# Nanobody substitutions against a Cytophagales STAS/SEC14 domain-containing protein

The target is a STAS/SEC14 domain-containing protein from Cytophagales.

Target sequence: MNLQAQTLLREAEQLDNRTLDDFIDQVVSLRVRRSYPQQEEALLLKRINKGLPTVQVQRLRALKQKLRQDGLTPAEHDELVRLIEKTENLTVRRLKYLTTLARLRHTTVRDLMQQLGLGTSHERLRANENKQ

Starting nanobody, numbered sequentially along the chain: QLQLVETGGGLVKPGGSLRLSCVVSGFTISDRIMAWVRQAPGKELEWVSTISGDGGYIYYEDSVRGRFTISTDNAKNTLYLQMSSLKPEDTAVYYCARVLNLFTRSLDDLDPWGQGTQVTVSS

The predicted pose of the binder on its target:
């Protein structure tokens, strides 16, 4: 590994895990763009479609339901917080990929989400019920 | 403890302007997705606008596009909604919220919520 690459690696070692994951994704995208530009959209689509594992989605839903009904133990509360953070971080990353793909396709994120079937579910609540 | 406090609502004539503010404590908005939602009397909650903290994604519902501007001041940890050309149908309680999952548009994916600020557009 040459000196320039060694320097970049040493700098990357100082990043927190979230920043490091984003950096890794950007480096992979750069590599794909350089040698396989026709596959850049396929990589973006793969990343956009990666959600939480089904087990984690089901667990998050169960913990939210238990919180509304009975409350949570301290351990369950910690688990809920971690799952919420994972969901939020993944949403932010998927939105960045959608923004990039929308730019490549000369469209909007709104139209792209519609084309991909994202963000179409509906729930209906009164505002005063959400204030408690 | 997480808290979102909306201010800036009030009574305004059609065609008027208001600027809503949402001061956030307990988390940093610069690396989050934030939204404005509203509920008109007797109506369902609707999304108004969404912004990512890096400014890379901004969304407006069709009914407000071109009239409303969402923004953040990350140094003040504050979300804004600049509303102009207000119409009677914009009358609602406006809430700011953190978006946990943008891709389902489920109300369960907005947490926490502010207490709301009333906007009334009337001649």
């Amino acid at each position: 590994m040459n000196l320039q690459a060694q320097t970049l690696l040493r700098e990357a070692e100082q990043l927190d895990n979230r920043t490091l994951d984003d950096f890794i994704d950007q480096v992979v995208s750069l590599r794909v763009r350089r040698s396989y530009p026709q596959q850049e959209e396929a990589l973006l689509l793969k990343r956009i479609n990666k959600g939480l594992p089904t087990v984690q989605v089901q667990r998050l839903r169960a913990l939210k339901q238990k919180l509304r009904q009975d409350g949570l133990t301290p351990a369950e509360h910690d688990e809920l917080v971690r799952l919420i953070e994972k969901t939020e971080n993944l949403t932010v990353r998927r939105l960045k990929y959608l923004t990039t793909l929308a730019r490549l396709r000369h469209t909007t994120v709104r139209d792209l989400m519609q084309q991909l079937g994202l963000g179409t579910s509906h729930e209906r609540l009164r505002a005063n019920e959400n204030k408690q | 403890q997480l808290q979102l406090v909306e201010t800036g609502g009030g009574l305004v004539k059609p065609g008027g302007s208001l600027r809503l503010s949402c001061v956030v404590s307990g988390f940093t908005i610069s690396d989050r997705i934030m939204a404005w939602v509203r509920q008109a009397p007797g109506k369902e909650l609707e999304w108004v606008s969404t912004i990512s903290g890096d400014g890379g994604y901004i969304y407006y519902e069709d009914s407000v596009r071109g009239r409303f501007t969402i923004s953040t001041d990350n140094a003040k940890n504050t979300l804004y909604l600049q509303m102009s050309s207000l119409k009677p149908e914009d009358t609602a309680v406006y809430y700011c919220a953190r978006v946990l999952n943008l891709f389902t548009r489920s109300l369960d994916d907005l947490d926490p919520w502010g207490q709301g600020t009333q906007v009334t557009v009337s001649s």

Every structure and binding change here is a computational prediction rather than an experimental observation.

## CDR1 and the middle of CDR3

Upon D31N/F103N/S106R, the complex is predicted to form less readily than with the starting design. Binder Phe103 originally nestles among target Thr91, Arg94, Leu98, Met113 and Leu118. Binder Asp31 pairs with target Arg18, while binder Ser106 only grazes the surface. The variant cannot be placed reliably, but putting a small amide into that largely nonpolar patch is the likeliest problem.

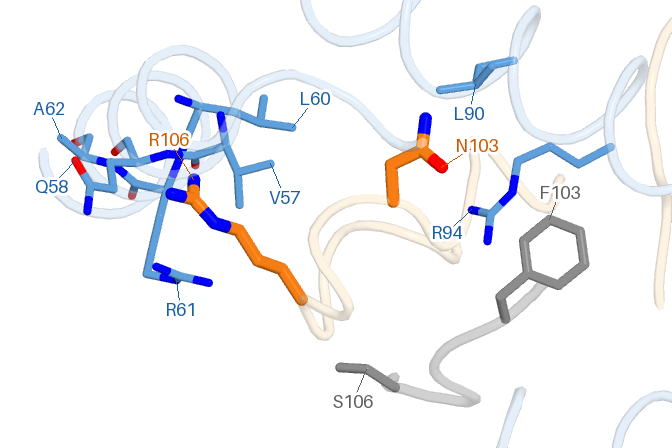
F103N/S106R overlaid on the earlier pose near target Leu60, Arg61 and Arg94, with old side chains gray, new ones orange and target residues blue. Only one of the repeated predictions is pictured each time, with dashes for its possible hydrogen bonds; the text counts only contacts that most of the models share.

Swap in L102P/T104G and the nanobody ends up a weaker predicted binder. Binder Leu102 normally rests against target Leu95, and binder Thr104 has a backbone-mediated hydrogen bond with target Ser121. The new contacts are uncertain. Proline restricts a backbone and glycine loosens it, so together they may distort the loop.

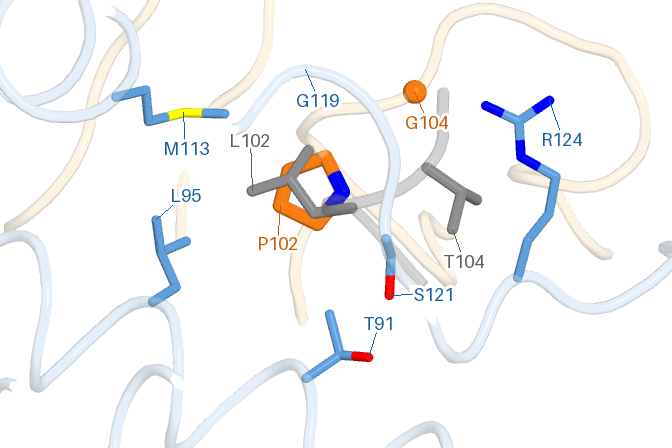
L102P/T104G near target Thr91, Leu95, Met113 and Ser121.

Once R32T/D54Q/R105F is made, the modelled interaction is undermined. Threonine cannot keep the salt bridge between binder Arg32 and target Glu88, whereas binder Asp54 and Arg105 have only glancing contacts to lose. That makes the bridge a suspect, but without a dependable structure none of the substitutions can be singled out.

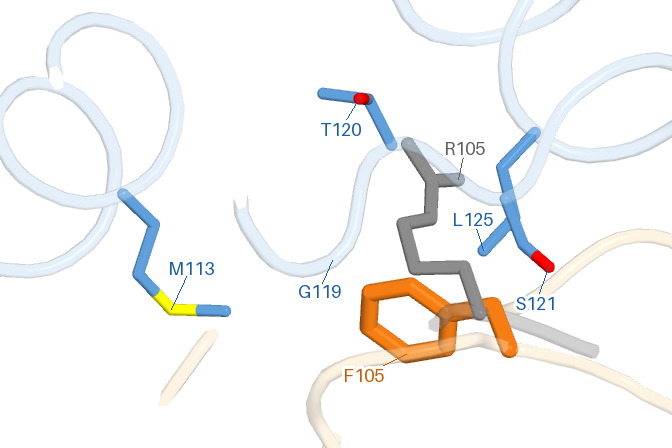
R105F near target Gly119, Thr120, Ser121 and Leu125.

What R32N/L100T does, basically, is reduce predicted binding. The same salt bridge goes, along with binder Leu100, which leans on target Ile84 and Glu88 and has a backbone-mediated hydrogen bond with target Thr91. Shorter, more polar threonine probably covers this helix less well, though the variant's placement is unresolved.

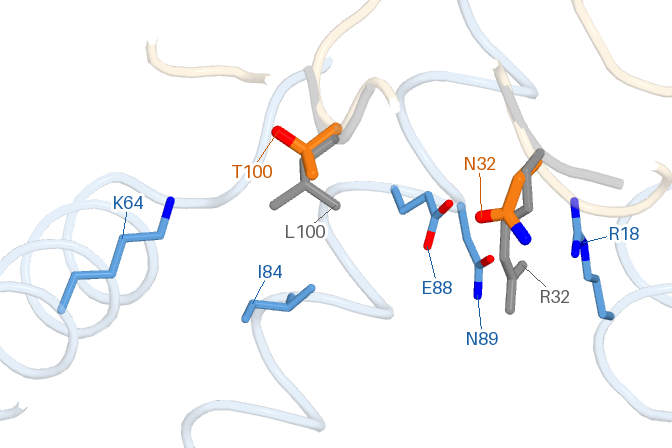
R32N/L100T overlaid on the earlier pose near target Arg18, Ile84 and Glu88.

## CDR2 and the area around target Glu88

Upon Y57V/D108Q, the complex is expected to form less readily, leaving the starting design as the incumbent. Binder Tyr57 lies across target Leu95 and Val109, and binder Asp108 has a backbone-mediated hydrogen bond with target Lys64. No reliable arrangement emerges for the variant. Valine is hydrophobic, but may lack the reach of the ring it replaces.

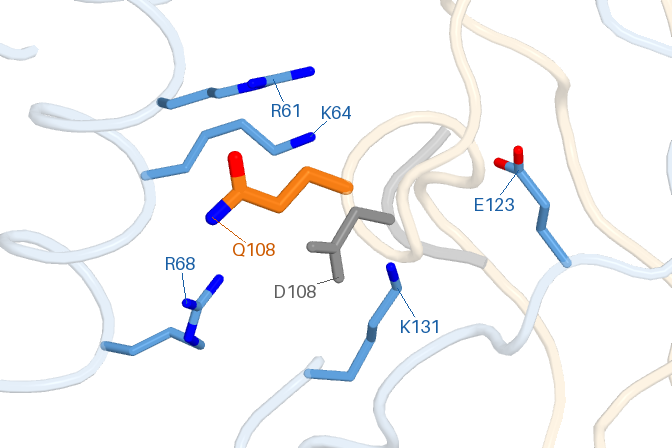
D108Q near target Arg61, Lys64 and Arg68.

Swap in R32S/Y59N and you get a stronger predicted binder, which becomes the incumbent. Binder Ser32 hydrogen-bonds to target Glu88 in place of the salt bridge, and no longer puts a positive charge beside target Arg18. Binder Asn59 just brushes target Arg110, like the tyrosine. Elsewhere, binder Asp111 gains a salt bridge to target Lys64, while binder Asp31 loses its bridge to target Arg18. Relieving repulsion while keeping a polar contact may help, but neither substitution is tested alone.

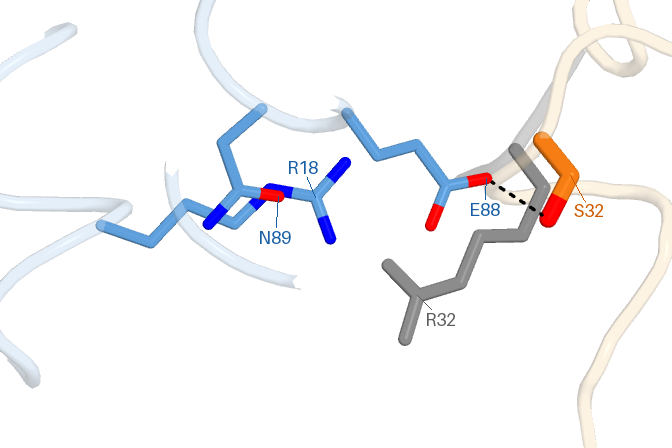
R32S near target Arg18, Glu88 and Asn89.

Once S32E/D111Y is made, the predicted interaction is weakened. Binder position 32 trades its hydrogen bond for a negative charge beside target Glu88. Binder Tyr111 reaches target Ile84 but gives up the salt bridge to target Lys64. Both changes look electrostatically costly.

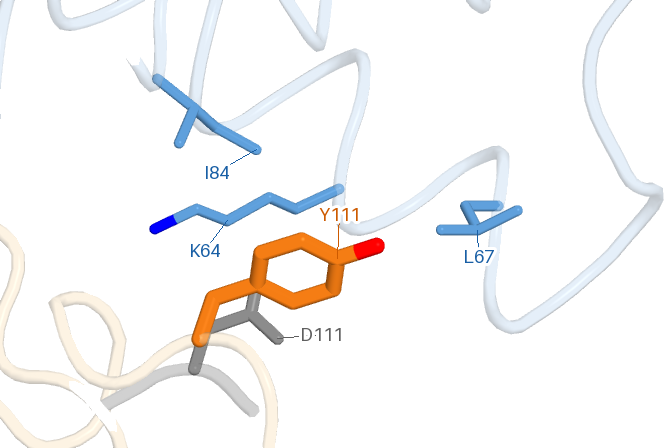
D111Y near target Lys64, Leu67 and Ile84.

What L100Y/R105F does is boost predicted binding, and both substitutions are carried forward. Binder Tyr100 keeps the leucine's contacts with target Ile84 and Thr91, spreads onto target Thr87 and Glu88, and adds a hydrogen bond between its backbone and that of Glu88. Binder Phe105 sits against target His122, replacing the arginine's contacts with target Gly119 and Thr120, and binder Asn101 picks up target Thr87. Fuller coverage of the helix plausibly contributes, although the gain belongs to the pair.

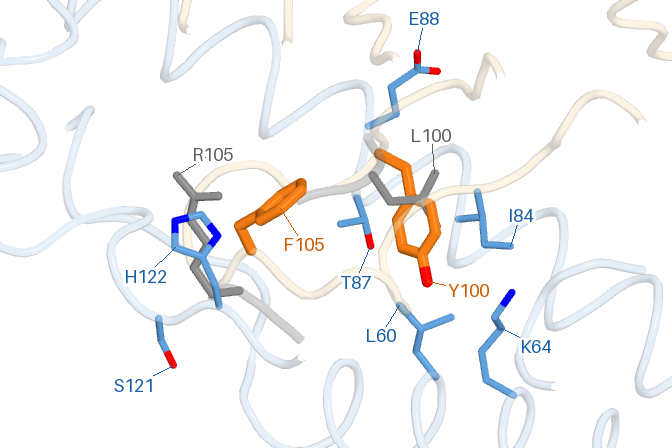
L100Y/R105F near target Ile84, Thr87, Glu88 and His122.

Upon R98L/Y100S/D111N, the complex is predicted to form far less readily. Binder Arg98 supplies a salt bridge to target Glu88 that leucine cannot make, and binder Tyr100 and Asp111 both touch target Ile84. The new geometry is uncertain, but losing the charge and the ring together probably strips away much of the hold on this helix.

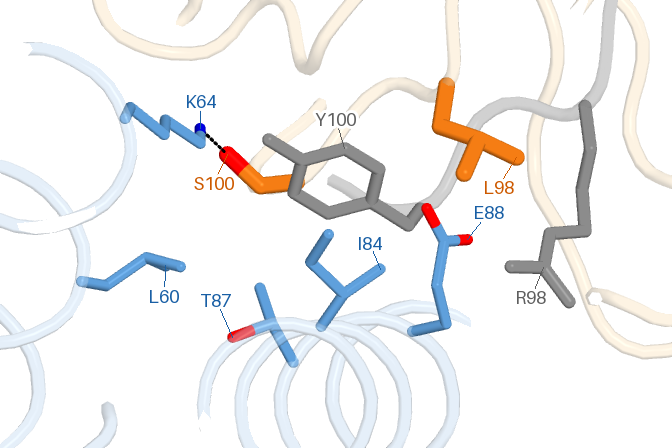
R98L/Y100S near target Ile84, Thr87 and Glu88.

Swap in Y100S/F103L and the nanobody ends up a much weaker predicted binder, with no trustworthy placement. In the incumbent, binder Tyr100 covers the helix around target Thr87, while binder Phe103 fills the patch around target Leu98, Met113 and Leu118. Leucine keeps the latter position nonpolar, but whether it could suffice is unknown because the tyrosine goes too.

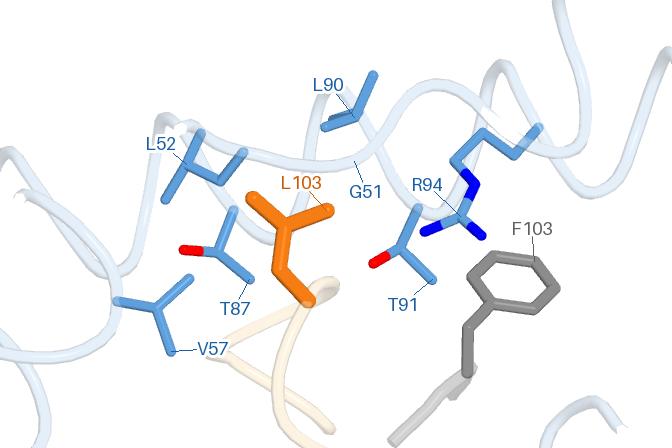
F103L overlaid on the earlier pose near target Leu90, Thr91 and Arg94.

Once S32R/T104G is made, the modelled interaction is about as strong as before, and the incumbent stays. Binder Arg32 regains its bridge to target Glu88, as does binder Asp31 to target Arg18, but the two arginines are close again. These effects may cancel. Binder Gly104 loses only a faint contact with target Ser121.

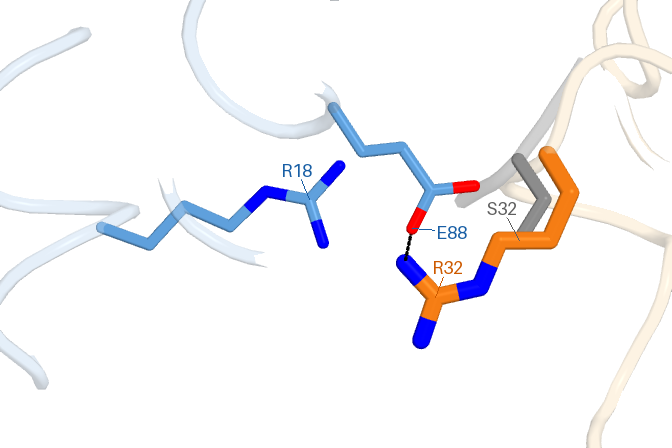
S32R near target Arg18 and Glu88.

## The target's Leu95 face and the flanks of CDR3

What Y57Q/L107E does is sharply reduce predicted binding. Binder Tyr57 covers target Leu95, Val109 and Met113, and binder Leu107 meets target Leu125. All those partners are hydrophobic, so an amide and a carboxylate are probably poor matches. There is no reliable variant structure to check this against.

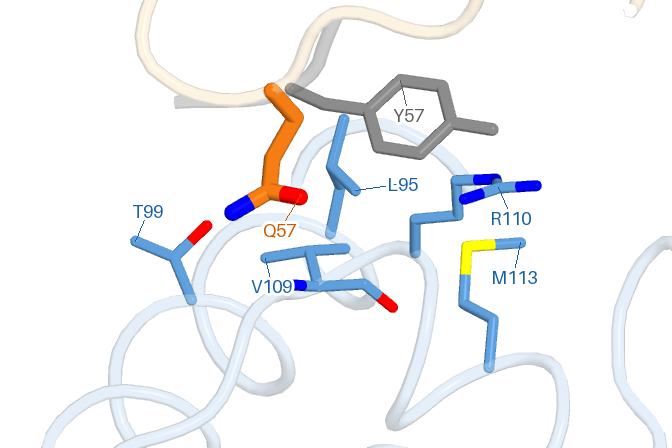
Y57Q overlaid on the earlier pose near target Leu95, Val109 and Met113.

Upon F103G/L107V, the complex is expected to form much less readily, and its arrangement is unclear. Glycine removes the whole side chain of binder Phe103 from its patch, and the added flexibility could disturb its main-chain hydrogen bond with target Gly119. Binder Val107 may also fall short of target Leu125.

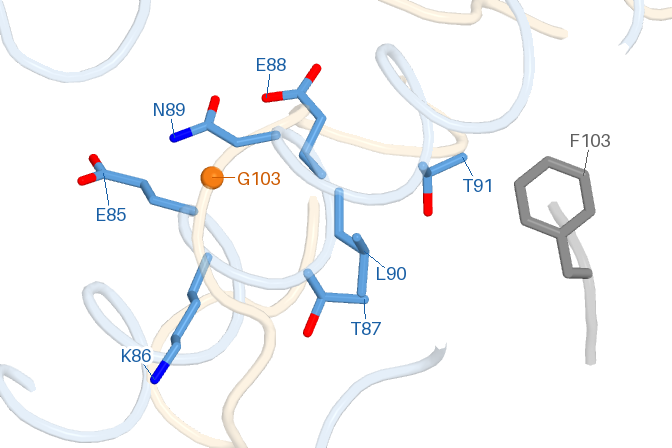
F103G overlaid on the earlier pose near target Thr87, Leu90 and Thr91.

Swap in L102S/D108V and you have a far weaker predicted binder. Binder Leu102 contacts target Leu95 and Met113, while binder Asp108 now pairs with target Arg68. The variant's contacts cannot be read with confidence, but each substitution looks mismatched: a hydroxyl for a greasy surface, and a hydrocarbon for a charged partner.

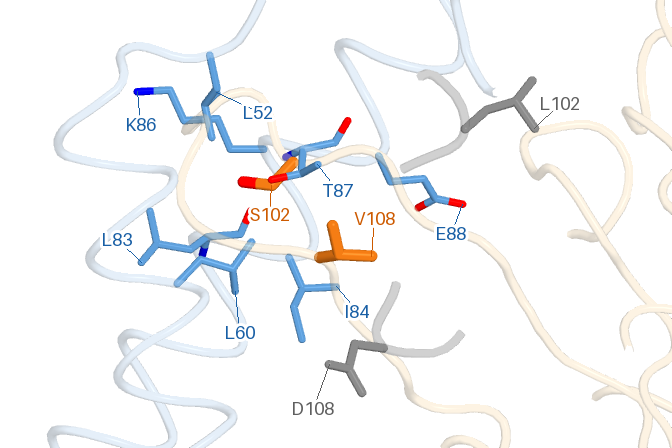
L102S/D108V overlaid on the earlier pose near target Leu60, Ile84 and Thr87.

Once V99N/D111Y is made, predicted binding is roughly preserved, and neither substitution is kept. Binder Tyr111 extends beyond target Ile84 to Leu67 and Leu80 and hydrogen-bonds to target His77, while binder Asn99 makes no lasting contact. Other contacts shift both ways. For example, binder Ile33 gains a hydrogen bond with target Glu88 but leaves target Leu95, and binder Tyr100 loses its main-chain bond to target Glu88. The gains and losses may simply balance.

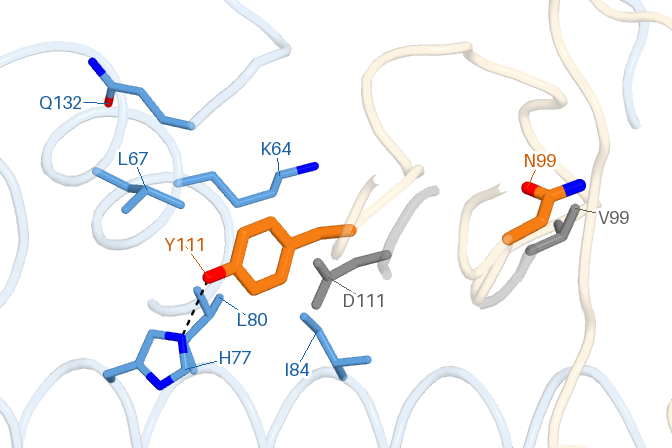
V99N/D111Y near target Leu67, His77, Leu80 and Ile84.

## The CDR2 edge and the center of CDR3

What G56D/I58L/F105G does is boost predicted binding, making this variant the incumbent. Where glycine only skims the surface, binder Asp56 rests on target Thr99 and forms a salt bridge with target Arg103. Binder position 58 has no steady contact before or after. Binder Gly105 gives up the ring's contact with target His122, and binder Asp109 gains a bridge to target Lys64. The new charge pairs are a plausible explanation, perhaps helped by a more flexible loop, but the contributions cannot be separated.

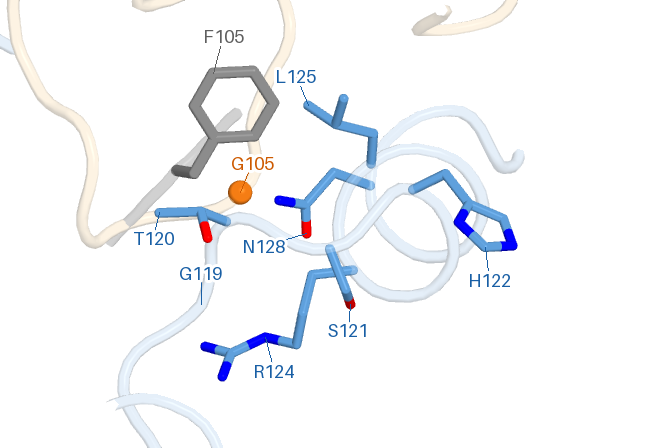
F105G near target Gly119, Thr120, His122 and Leu125.

Upon S52R/N59T/L102Q, the complex is predicted to form far less readily. Glutamine makes binder position 102 polar where leucine meets target Leu95 and Met113, echoing the earlier serine. Binder Ser52 only grazes target Leu95, so a bulky arginine might crowd that spot, and binder Thr59 may alter the asparagine's contact with target Arg110. With the placement unresolved, these remain inferences.

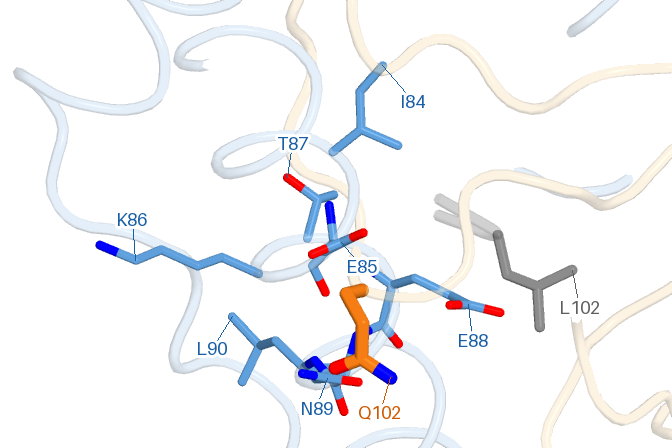
L102Q overlaid on the earlier pose near target Ile84, Thr87 and Glu88.

Swap in S32R/N101D and the nanobody ends up a weaker predicted binder, so the incumbent stands. Binder Arg32 turns a faint contact with target Glu88 into a salt bridge, and binder Asp101 touches target Thr87 just as asparagine does. The contacts do not explain the drop.

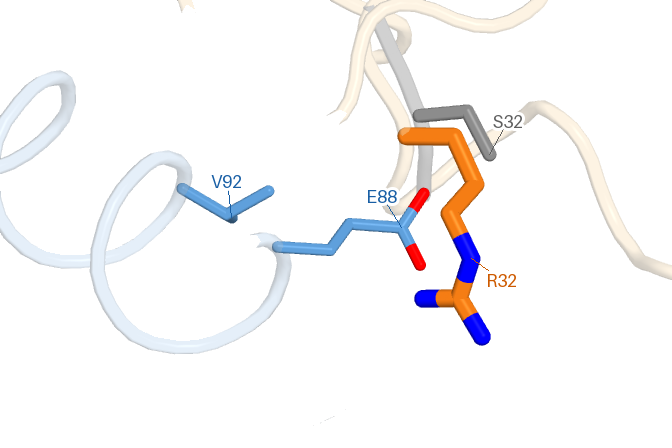
S32R near target Glu88 and Val92.

## The interface as a whole

The best design is the G56D/I58L/F105G variant, which carries R32S/G56D/I58L/Y59N/L100Y/R105G relative to the start. It is predicted to bind far better than the starting nanobody, with moderate confidence in the modelled interface.

Final sequence: QLQLVETGGGLVKPGGSLRLSCVVSGFTISDSIMAWVRQAPGKELEWVSTISGDGDYLNYEDSVRGRFTISTDNAKNTLYLQMSSLKPEDTAVYYCARVYNLFTGSLDDLDPWGQGTQVTVSS

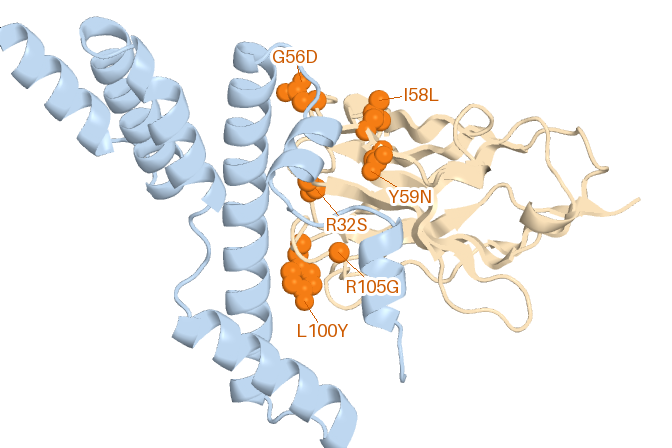
The final complex, with the target pale blue, the binder pale orange and side chains that differ from the start as orange spheres.

The predictions favor an aromatic and hydrophobic core. Binder Tyr100 lies along target Ile84, Thr87 and Glu88, and binder Phe103 fills the patch around target Leu98, Met113 and Leu118. Binder Tyr57 and Leu102 share target Leu95 and Met113, while binder Leu107 meets target Leu125. Every variant that shrinks these side chains or swaps them for nonaromatic polar ones fares worse, though always alongside other substitutions.

Around that core, the predictions favor complementary charges: binder Arg98 against target Glu88, binder Asp56 against target Arg103, and binder Asp109 against target Lys64. A small serine suits binder position 32, where restoring arginine shows no advantage despite its salt bridge, and binder position 105 can do without a side chain. On this evidence, avoid placing an acid beside target Glu88, removing the core rings, or presenting polar side chains in place of the leucines that face target Leu95, Met113 and Leu125.